The target is a SWIM-type domain-containing protein from Archaea.

Target sequence: MNKDPDRIESLVSEKRVKLHVFEPSQRKIWTVVGKGEEHWVDPSGLYCSCPAFYFGKLNGKDTCYHLDSVKLAQTENKVEKIIFSDDEFSDFLSGLLSDL

Starting antibody Fv, numbered sequentially along each chain: VH: QVQLQESGAGLVKPSETLSLTCGVAGGSIRGQLWSWIRQPPGKGLEWIGEIRVSRPPKYNPSLKSRVTISVDTSKSQFSLKLSSVTAADTAVYYCARGKQRIYEFLGFDYWGQGTLVTVSS VL: DIQMTQSPSILSASVGDRVTITCRASQSIWYFLAWYQQKPGKAPTLVIYDASNLQSGVPSRFSGTESGTEFTLTISSLQPDDFATYYCQQYKSRPLTFGQGTKLEIK

Predicted structure:
Amino acid sequence: MNKDPDRIESLVSEKRVKLHVFEPSQRKIWTVVGKGEEHWVDPSGLYCSCPAFYFGKLNGKDTCYHLDSVKLAQTENKVEKIIFSDDEFSDFLSGLLSDL
Amino acid sequence: QVQLQESGAGLVKPSETLSLTCGVAGGSIRGQLWSWIRQPPGKGLEWIGEIRVSRPPKYNPSLKSRVTISVDTSKSQFSLKLSSVTAADTAVYYCARGKQRIYEFLGFDYWGQGTLVTVSS
Amino acid sequence: DIQMTQSPSILSASVGDRVTITCRASQSIWYFLAWYQQKPGKAPTLVIYDASNLQSGVPSRFSGTESGTEFTLTISSLQPDDFATYYCQQYKSRPLTFGQGTKLEIK
Repeated sequence: MNKDPDRIESLVSEKRVKLHVFEPSQRKIWTVVGKGEEHWVDPSGLYCSCPAFYFGKLNGKDTCYHLDSVKLAQTENKVEKIIFSDDEFSDFLSGLLSDL
Repeated sequence: QVQLQESGAGLVKPSETLSLTCGVAGGSIRGQLWSWIRQPPGKGLEWIGEIRVSRPPKYNPSLKSRVTISVDTSKSQFSLKLSSVTAADTAVYYCARGKQRIYEFLGFDYWGQGTLVTVSS
Repeated sequence: DIQMTQSPSILSASVGDRVTITCRASQSIWYFLAWYQQKPGKAPTLVIYDASNLQSGVPSRFSGTESGTEFTLTISSLQPDDFATYYCQQYKSRPLTFGQGTKLEIK
């Protein structure tokens, strides 16, 4: 049950949907920042690192509110874009994967 | 464990430049947020500014015209310069690391011991 | 700039007491608030981040709550080691700003 249309809109309006772009390679990583949490999201592969996505997938559900937040942020052009150099990618990825 | 240590002159003459260095040990200086915070004796805390490797610093607007923060990755250090000091700049100066999960700031989880800088003629 | 106002300025309490320190933001900061403890002659240490999340190594008698623009730090059973000055700090926007501090004195 999706109880969170207001929560999705709040995440988007509070700039909690992040697109990390690495230059010059143009590699892109999406995250959604919640209270005390940050989750990796791949909107093209329909993936989120959160428990709700994992349990939803086991029950035939293909989304979560983080993934829905990315979709809304893209539609409304409310994505916070953060530019990195490619030198920073290893450290960034290590931080991202420590939550898995 | 990350360890931070401030160094620099403890006495600075009015109108001169306060200059401090923070050594970073036990962790990478890259990928982290580094900050300077000060505390006048018996008073509260004031954020001076912050820096990440390869990014422009951000400064407290109240100090922006006088402050420069820089990082030297080869020495694993970051630095503070505050120009045109007055007695009002007398404080304990701390360097600190921003806690983060990936990129978002979550408070300062490691601090140096602090160094008193006195501005006096 | 977002102003953080703490109350009380000084709080006296006995070992075993439940104490509450309050911090009010001048505008909405969502949950972007940290609490620090500072003992005399020492650097501050992080106690709470994101308004209610306990930093690793901090005793479970410490907790944080929020209601609107008002944030509280609670110590459920005061210990002698808790004598310190406590600061809140917002990180919704730059410049980062601190409350003026609350000195907790143990009777």

All structures and binding effects described here are predicted, not measured.

## Trial 1: Heavy-chain 101 and 102

Heavy-chain R101W and I102A are evaluated together for binding, and the predicted call is strongly unfavorable. In the parent (the best design so far), heavy-chain Arg101 lies against target Glu37 and forms a salt bridge with target Asp99, while heavy-chain Ile102 contacts target Glu38, Phe92 and Leu96. The mutant cannot be placed reliably, and neither mutation can be blamed individually.

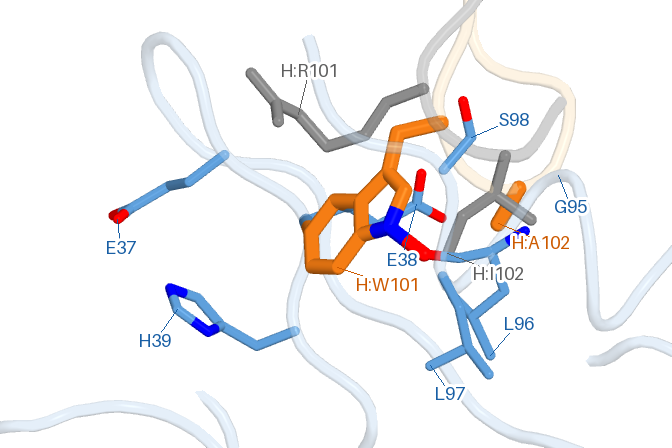
Heavy-chain R101W and I102A near target Glu37, Glu38 and Leu96, with old side chains gray, new ones orange and target residues blue. These views use one predicted model apiece and draw its polar contacts as dashes; a bond that most other predictions lack is treated as absent in the text.

## Trial 2: Light-chain 31 and 53

For light-chain Y31Q with N53Q, predicted binding is lower. Light-chain Tyr31 rests on target Gly34 and Lys35 and hydrogen-bonds to their backbone, whereas light-chain Asn53 only grazes target Gly36. Glutamine may cover this loop less well than an aromatic ring, but the paired mutations and an uncertain pose leave the cause open.

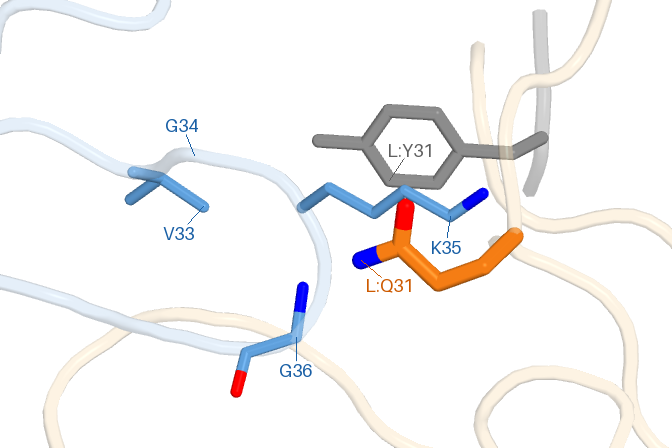
Light-chain Y31Q beside target Gly34, Lys35 and Gly36.

## Trial 3: Light-chain 30

Light-chain W30M registers as a predicted regression from the parent. The tryptophan spans target Ser10, Leu11 and Glu14 on a helix, along with nearby Arg16. Methionine yields no dependable pose, suggesting that a flexible hydrophobic chain cannot replace the broad indole ring.

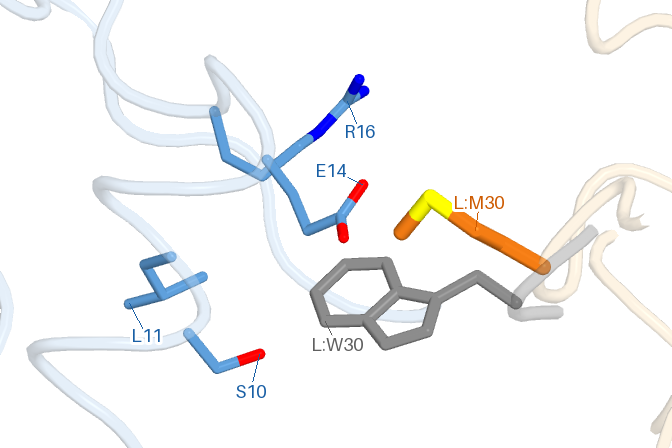
Light-chain W30M with target Ser10, Leu11, Glu14 and Arg16.

## Trial 4: Light-chain 30

After light-chain W30R, predicted binding deteriorates sharply. Arginine could in principle pair with target Glu14, but it gives up the indole surface and brings positive charge near target Arg16. With no settled model of the mutant complex, these explanations remain inferences.

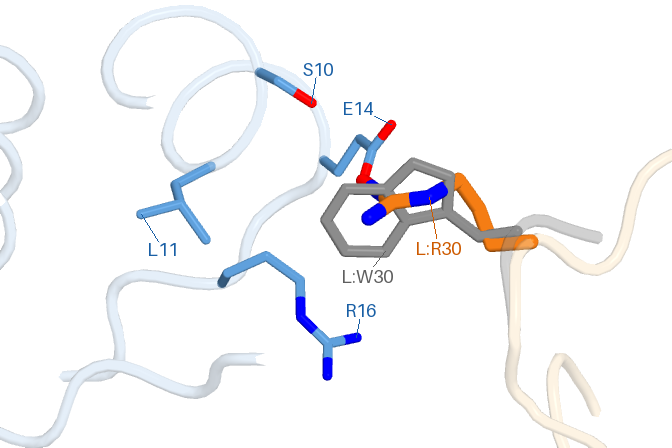
Light-chain W30R near target Glu14 and Arg16.

## Trial 5: Heavy-chain 104

Heavy-chain E104I is predicted to weaken binding greatly. This CDR-H3 glutamate forms salt bridges with target Arg16 and Lys18 and touches target Val33. The mutant's placement is uncertain, but isoleucine would presumably deprive both basic residues of their charged partner.

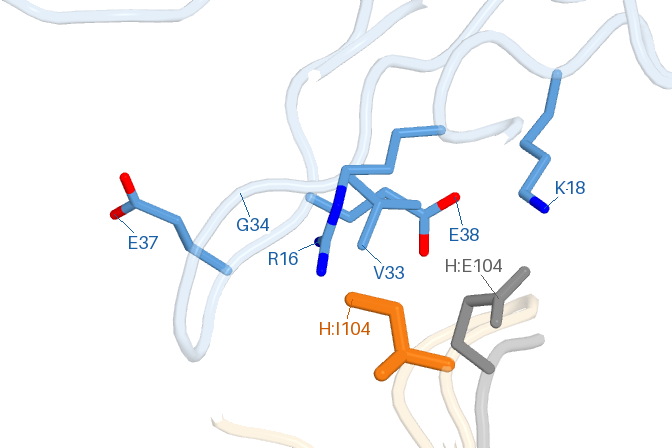
Heavy-chain E104I among target Arg16, Lys18 and Val33.

## Trial 6: Heavy-chain 101 and light-chain 53

The mutant combining heavy-chain R101W and light-chain N53V looks like a large improvement in the predictions, and becomes the parent. Heavy-chain Trp101 gives up arginine's salt bridge to target Asp99 and lies across target Gly36, Glu37 and Glu38. Light-chain Val53 settles against target Gly36, which asparagine only brushed.

Glycine leaves the backbone accessible, so closer packing there may explain the gain, although this trial cannot divide the credit. The gain comes despite lost contacts between heavy-chain Arg55 and target Phe84, heavy-chain Glu104 and target Val33, and light-chain Tyr31 and the backbone of target Gly34.

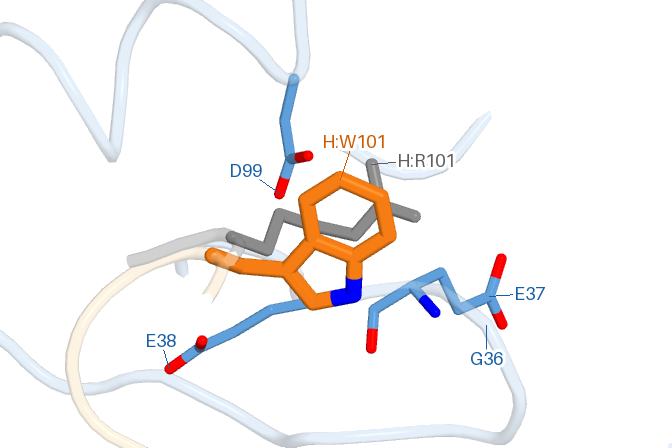
Heavy-chain R101W with target Gly36, Glu37, Glu38 and Asp99.

## Trial 7: Heavy-chain 102 and light-chain 31

Heavy-chain I102N and light-chain Y31I are assessed together, and the computed verdict is strongly unfavorable. In this parent, heavy-chain Ile102 contacts target His20, Glu38, Phe92, Gly95 and Leu96, and its backbone hydrogen-bonds to that glutamate. Asparagine keeps only the leucine contact, perhaps because an amide suits this largely nonpolar patch poorly.

Light-chain Ile31 touches target Pro5 and Lys35 but loses tyrosine's hydrogen bond to the lysine's backbone. The salt bridge from light-chain Glu66 to that lysine also disappears. Either mutation could be responsible for the decline.

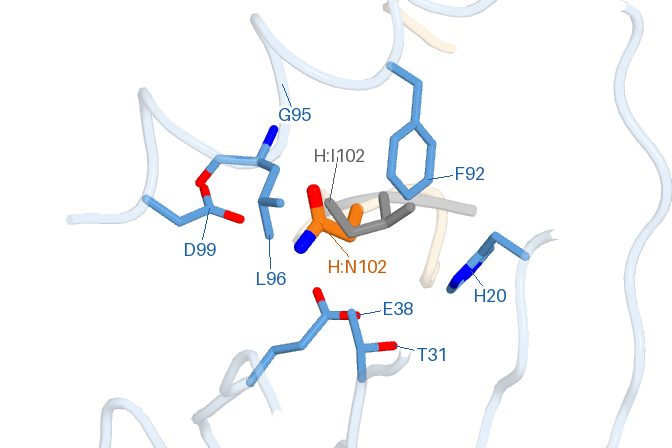
Heavy-chain I102N among target His20, Glu38, Phe92 and Leu96.

## Trial 8: Heavy-chain 55

For heavy-chain R55N, expected binding is much lower. This CDR-H2 arginine hydrogen-bonds to the backbone of target Ile83 on a strand and pairs with target Glu88 on a helix. The mutant has no trustworthy pose, but a short, neutral asparagine probably cannot serve both sites.

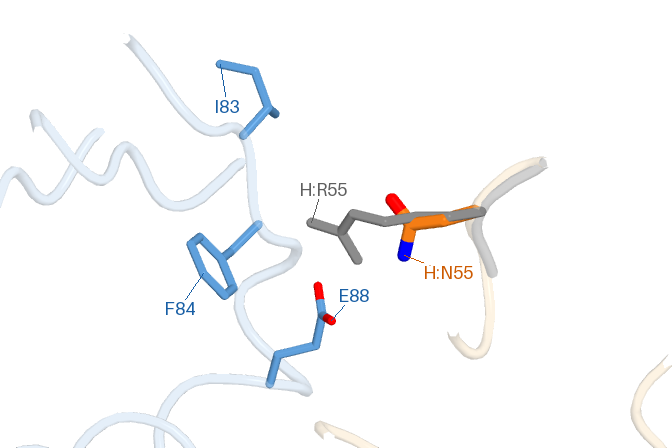
Heavy-chain R55N, overlaid on the parent's pose, near target Ile83, Phe84 and Glu88.

## Trial 9: Light-chain 30 and 52

Light-chain W30H with S52W marks a large predicted regression from the parent. Histidine offers the target helix a smaller ring than tryptophan does, while S52W puts bulk where serine hydrogen-bonds to target Lys35. Either could be costly, and the modelled complex is too uncertain to distinguish them.

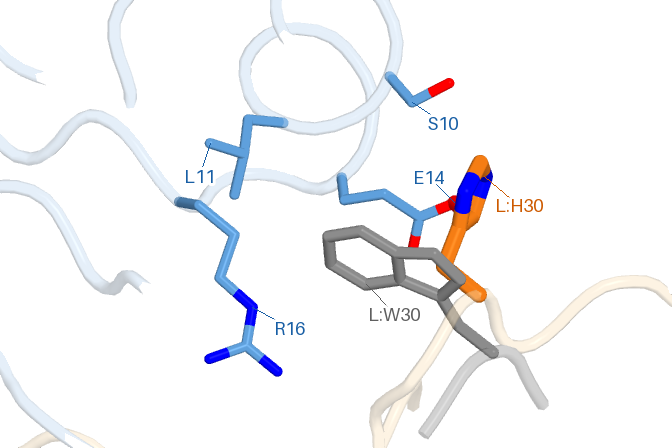
Light-chain W30H beside target Ser10, Leu11, Glu14 and Arg16.

## Trial 10: Light-chain 30

Modelled binding deteriorates after light-chain W30K. The lysine forms a salt bridge with target Glu14 but loses tryptophan's contacts with target Ser10, Leu11 and Arg16. Meanwhile, light-chain Lys92 loses its own bridge to that glutamate, so the binder appears to sacrifice packing merely to exchange one ion pair for another. New contacts from heavy-chain Arg30 to target Asp91 and heavy-chain Glu104 to target Val33 do not compensate.

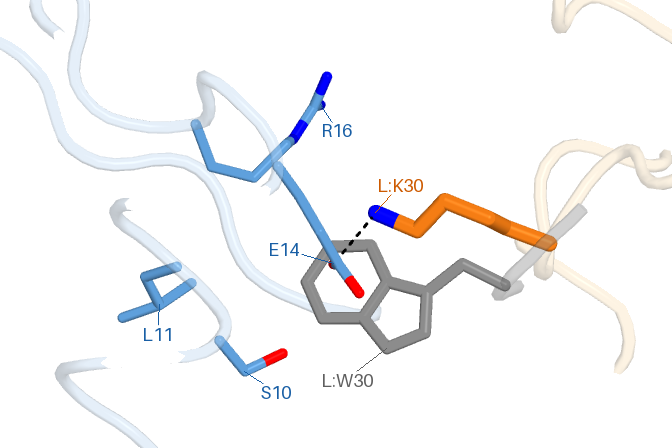
Light-chain W30K near target Leu11, Glu14 and Arg16.

## Trial 11: Heavy-chain 101 and light-chain 52

Heavy-chain W101M with light-chain S52T leaves predicted binding essentially unchanged, and the parent stays. Methionine still covers target Gly36, Glu37 and Glu38 and also reaches Asp99, while threonine preserves the hydrogen bond to target Lys35. Each replacement seems to retain the useful feature, a packing surface in one case and a hydroxyl in the other.

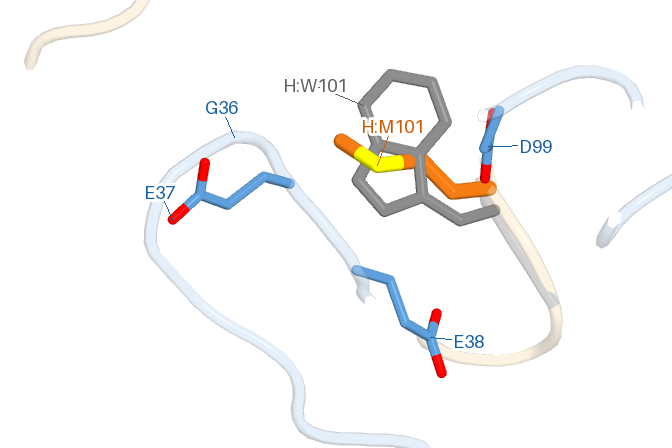
Heavy-chain W101M with target Gly36, Glu37, Glu38 and Asp99.

## Trial 12: Heavy-chain 55

The heavy-chain R55F mutant looks like a large step backward in the predictions, and its position on the target is unresolved. Phenylalanine has bulk, but its side chain can neither donate a hydrogen bond to target Ile83 nor pair with target Glu88. Together with R55N, this suggests that the site depends on arginine's reach and charge.

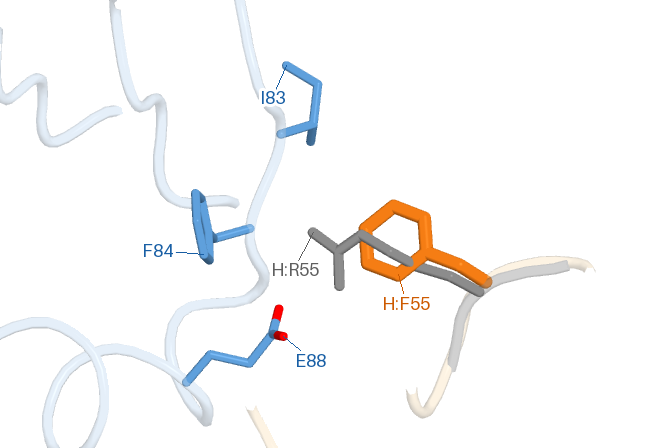
Heavy-chain R55F, overlaid on the parent's pose, beside target Ile83, Phe84 and Glu88.

## Trial 13: Heavy-chain 104

Heavy-chain E104Q is evaluated, and the predicted effect on binding is strongly unfavorable. Glutamine touches target Val33 but loses the salt bridges to target Arg16 and Lys18. Because its shape is close to glutamate's, the result points to charge, as E104I does. Attraction to the basic pair apparently outweighs any repulsion from nearby target Glu80.

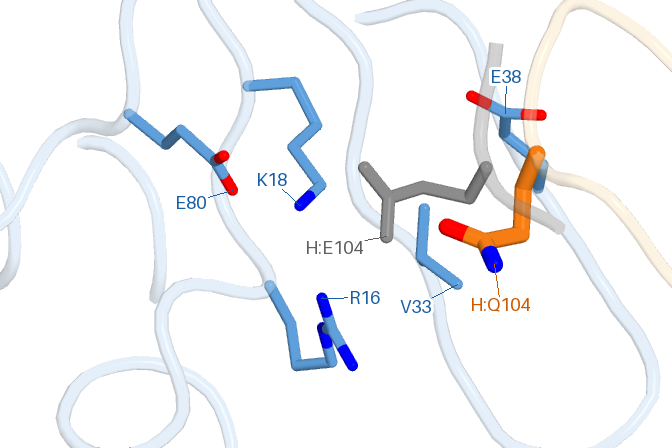
Heavy-chain E104Q among target Arg16, Lys18, Val33 and Glu80.

## Trial 14: Heavy-chain 102

For heavy-chain I102A, predicted binding is higher, and the mutant becomes the parent. Alanine keeps the backbone hydrogen bond to target Glu38 and the packing against target Phe92 and Leu96, while giving up contact with target His20 and Gly95. A methyl group may fit more easily, though the contacts alone do not explain the gain.

This design differs from the poorly ranked mutant of trial 1 only by light-chain N53V. The valine therefore appears to matter greatly when heavy-chain Trp101 and Ala102 are present.

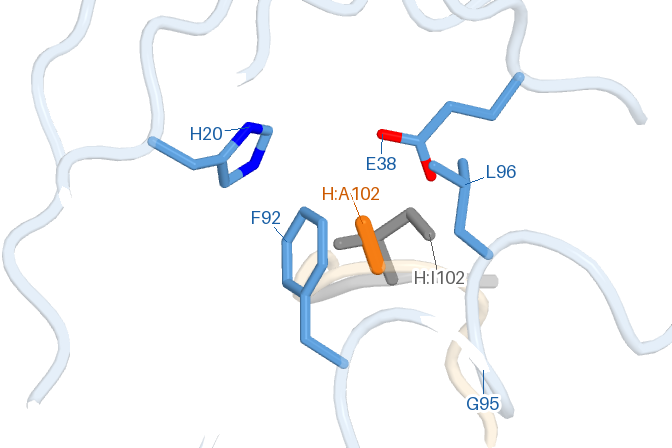
Heavy-chain I102A with target His20, Glu38, Phe92, Gly95 and Leu96.

## Trial 15: Heavy-chain 28

Heavy-chain S28T registers as a large computed regression from the parent. The CDR-H1 serine only skims target Asp91, and threonine makes no consistent contact with the target. So small a change in contacts does not account for the result.

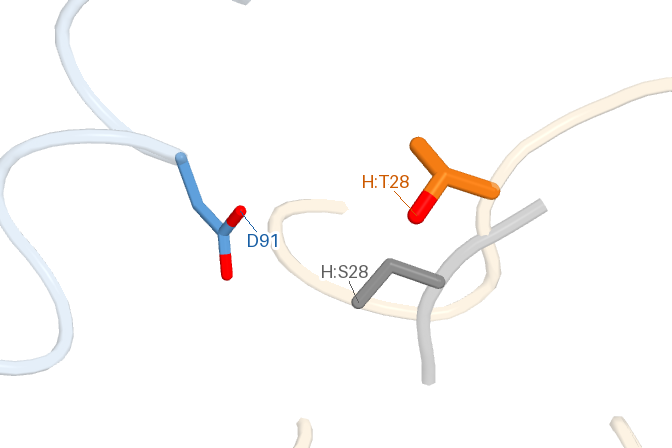
Heavy-chain S28T near target Asp91.

## Trial 16: Heavy-chain 101

After heavy-chain W101F, predicted binding remains comparable, and the parent is retained. Phenylalanine covers target Gly36, Glu37 and Glu38 and adds Asp99, while light-chain Val53 gains contact with target Lys35. The parent's backbone-to-backbone hydrogen bond between heavy-chain Trp101 and target Leu96 is lost. As with methionine, the position seems to accept different large hydrophobic side chains.

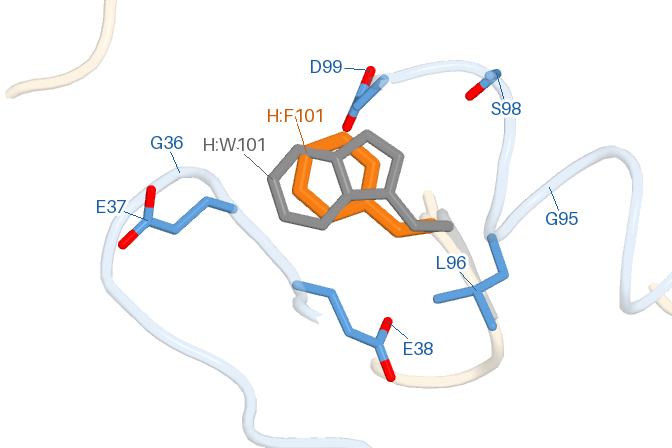
Heavy-chain W101F with target Gly36, Glu37, Glu38, Leu96 and Asp99.

## The final design

The best design carries heavy-chain R101W and I102A and light-chain N53V. Its predicted binding is far better than that of the starting antibody, and its interface is modelled with confidence.

Final sequence: VH: QVQLQESGAGLVKPSETLSLTCGVAGGSIRGQLWSWIRQPPGKGLEWIGEIRVSRPPKYNPSLKSRVTISVDTSKSQFSLKLSSVTAADTAVYYCARGKQWAYEFLGFDYWGQGTLVTVSS VL: DIQMTQSPSILSASVGDRVTITCRASQSIWYFLAWYQQKPGKAPTLVIYDASVLQSGVPSRFSGTESGTEFTLTISSLQPDDFATYYCQQYKSRPLTFGQGTKLEIK

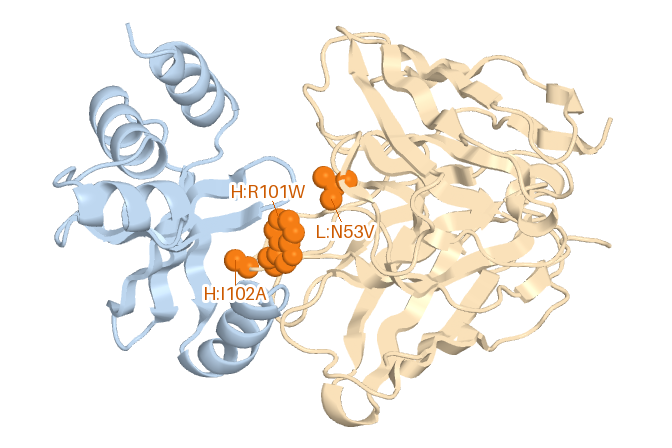
The final complex, with the target pale blue, the binder pale orange and side chains that differ from the start as orange spheres.

## What the target wants from a binder

The predictions favor an acidic side chain at heavy-chain 104 for target Arg16 and Lys18, arginine at heavy-chain 55 for target Ile83 and Glu88, and tryptophan at light-chain 30 across the target helix bearing Ser10, Leu11 and Glu14.

Along target Gly36 to Glu38, they favor a large hydrophobic residue at heavy-chain 101 together with valine at light-chain 53. In that setting, small, nonpolar alanine is preferred at heavy-chain 102, against target Phe92 and Leu96. Target Lys35 is met by light-chain Tyr31, light-chain Glu66 and a small hydroxyl-bearing residue at light-chain 52, although none of these is tested alone.

The predictions argue against neutralizing heavy-chain Arg55 or Glu104, trading the indole of light-chain Trp30 for a flexible or charged chain, and placing threonine at heavy-chain 28. They also caution against judging a mutation apart from its neighbors, since the same pair of CDR-H3 residues fares very differently with asparagine or valine at light-chain 53.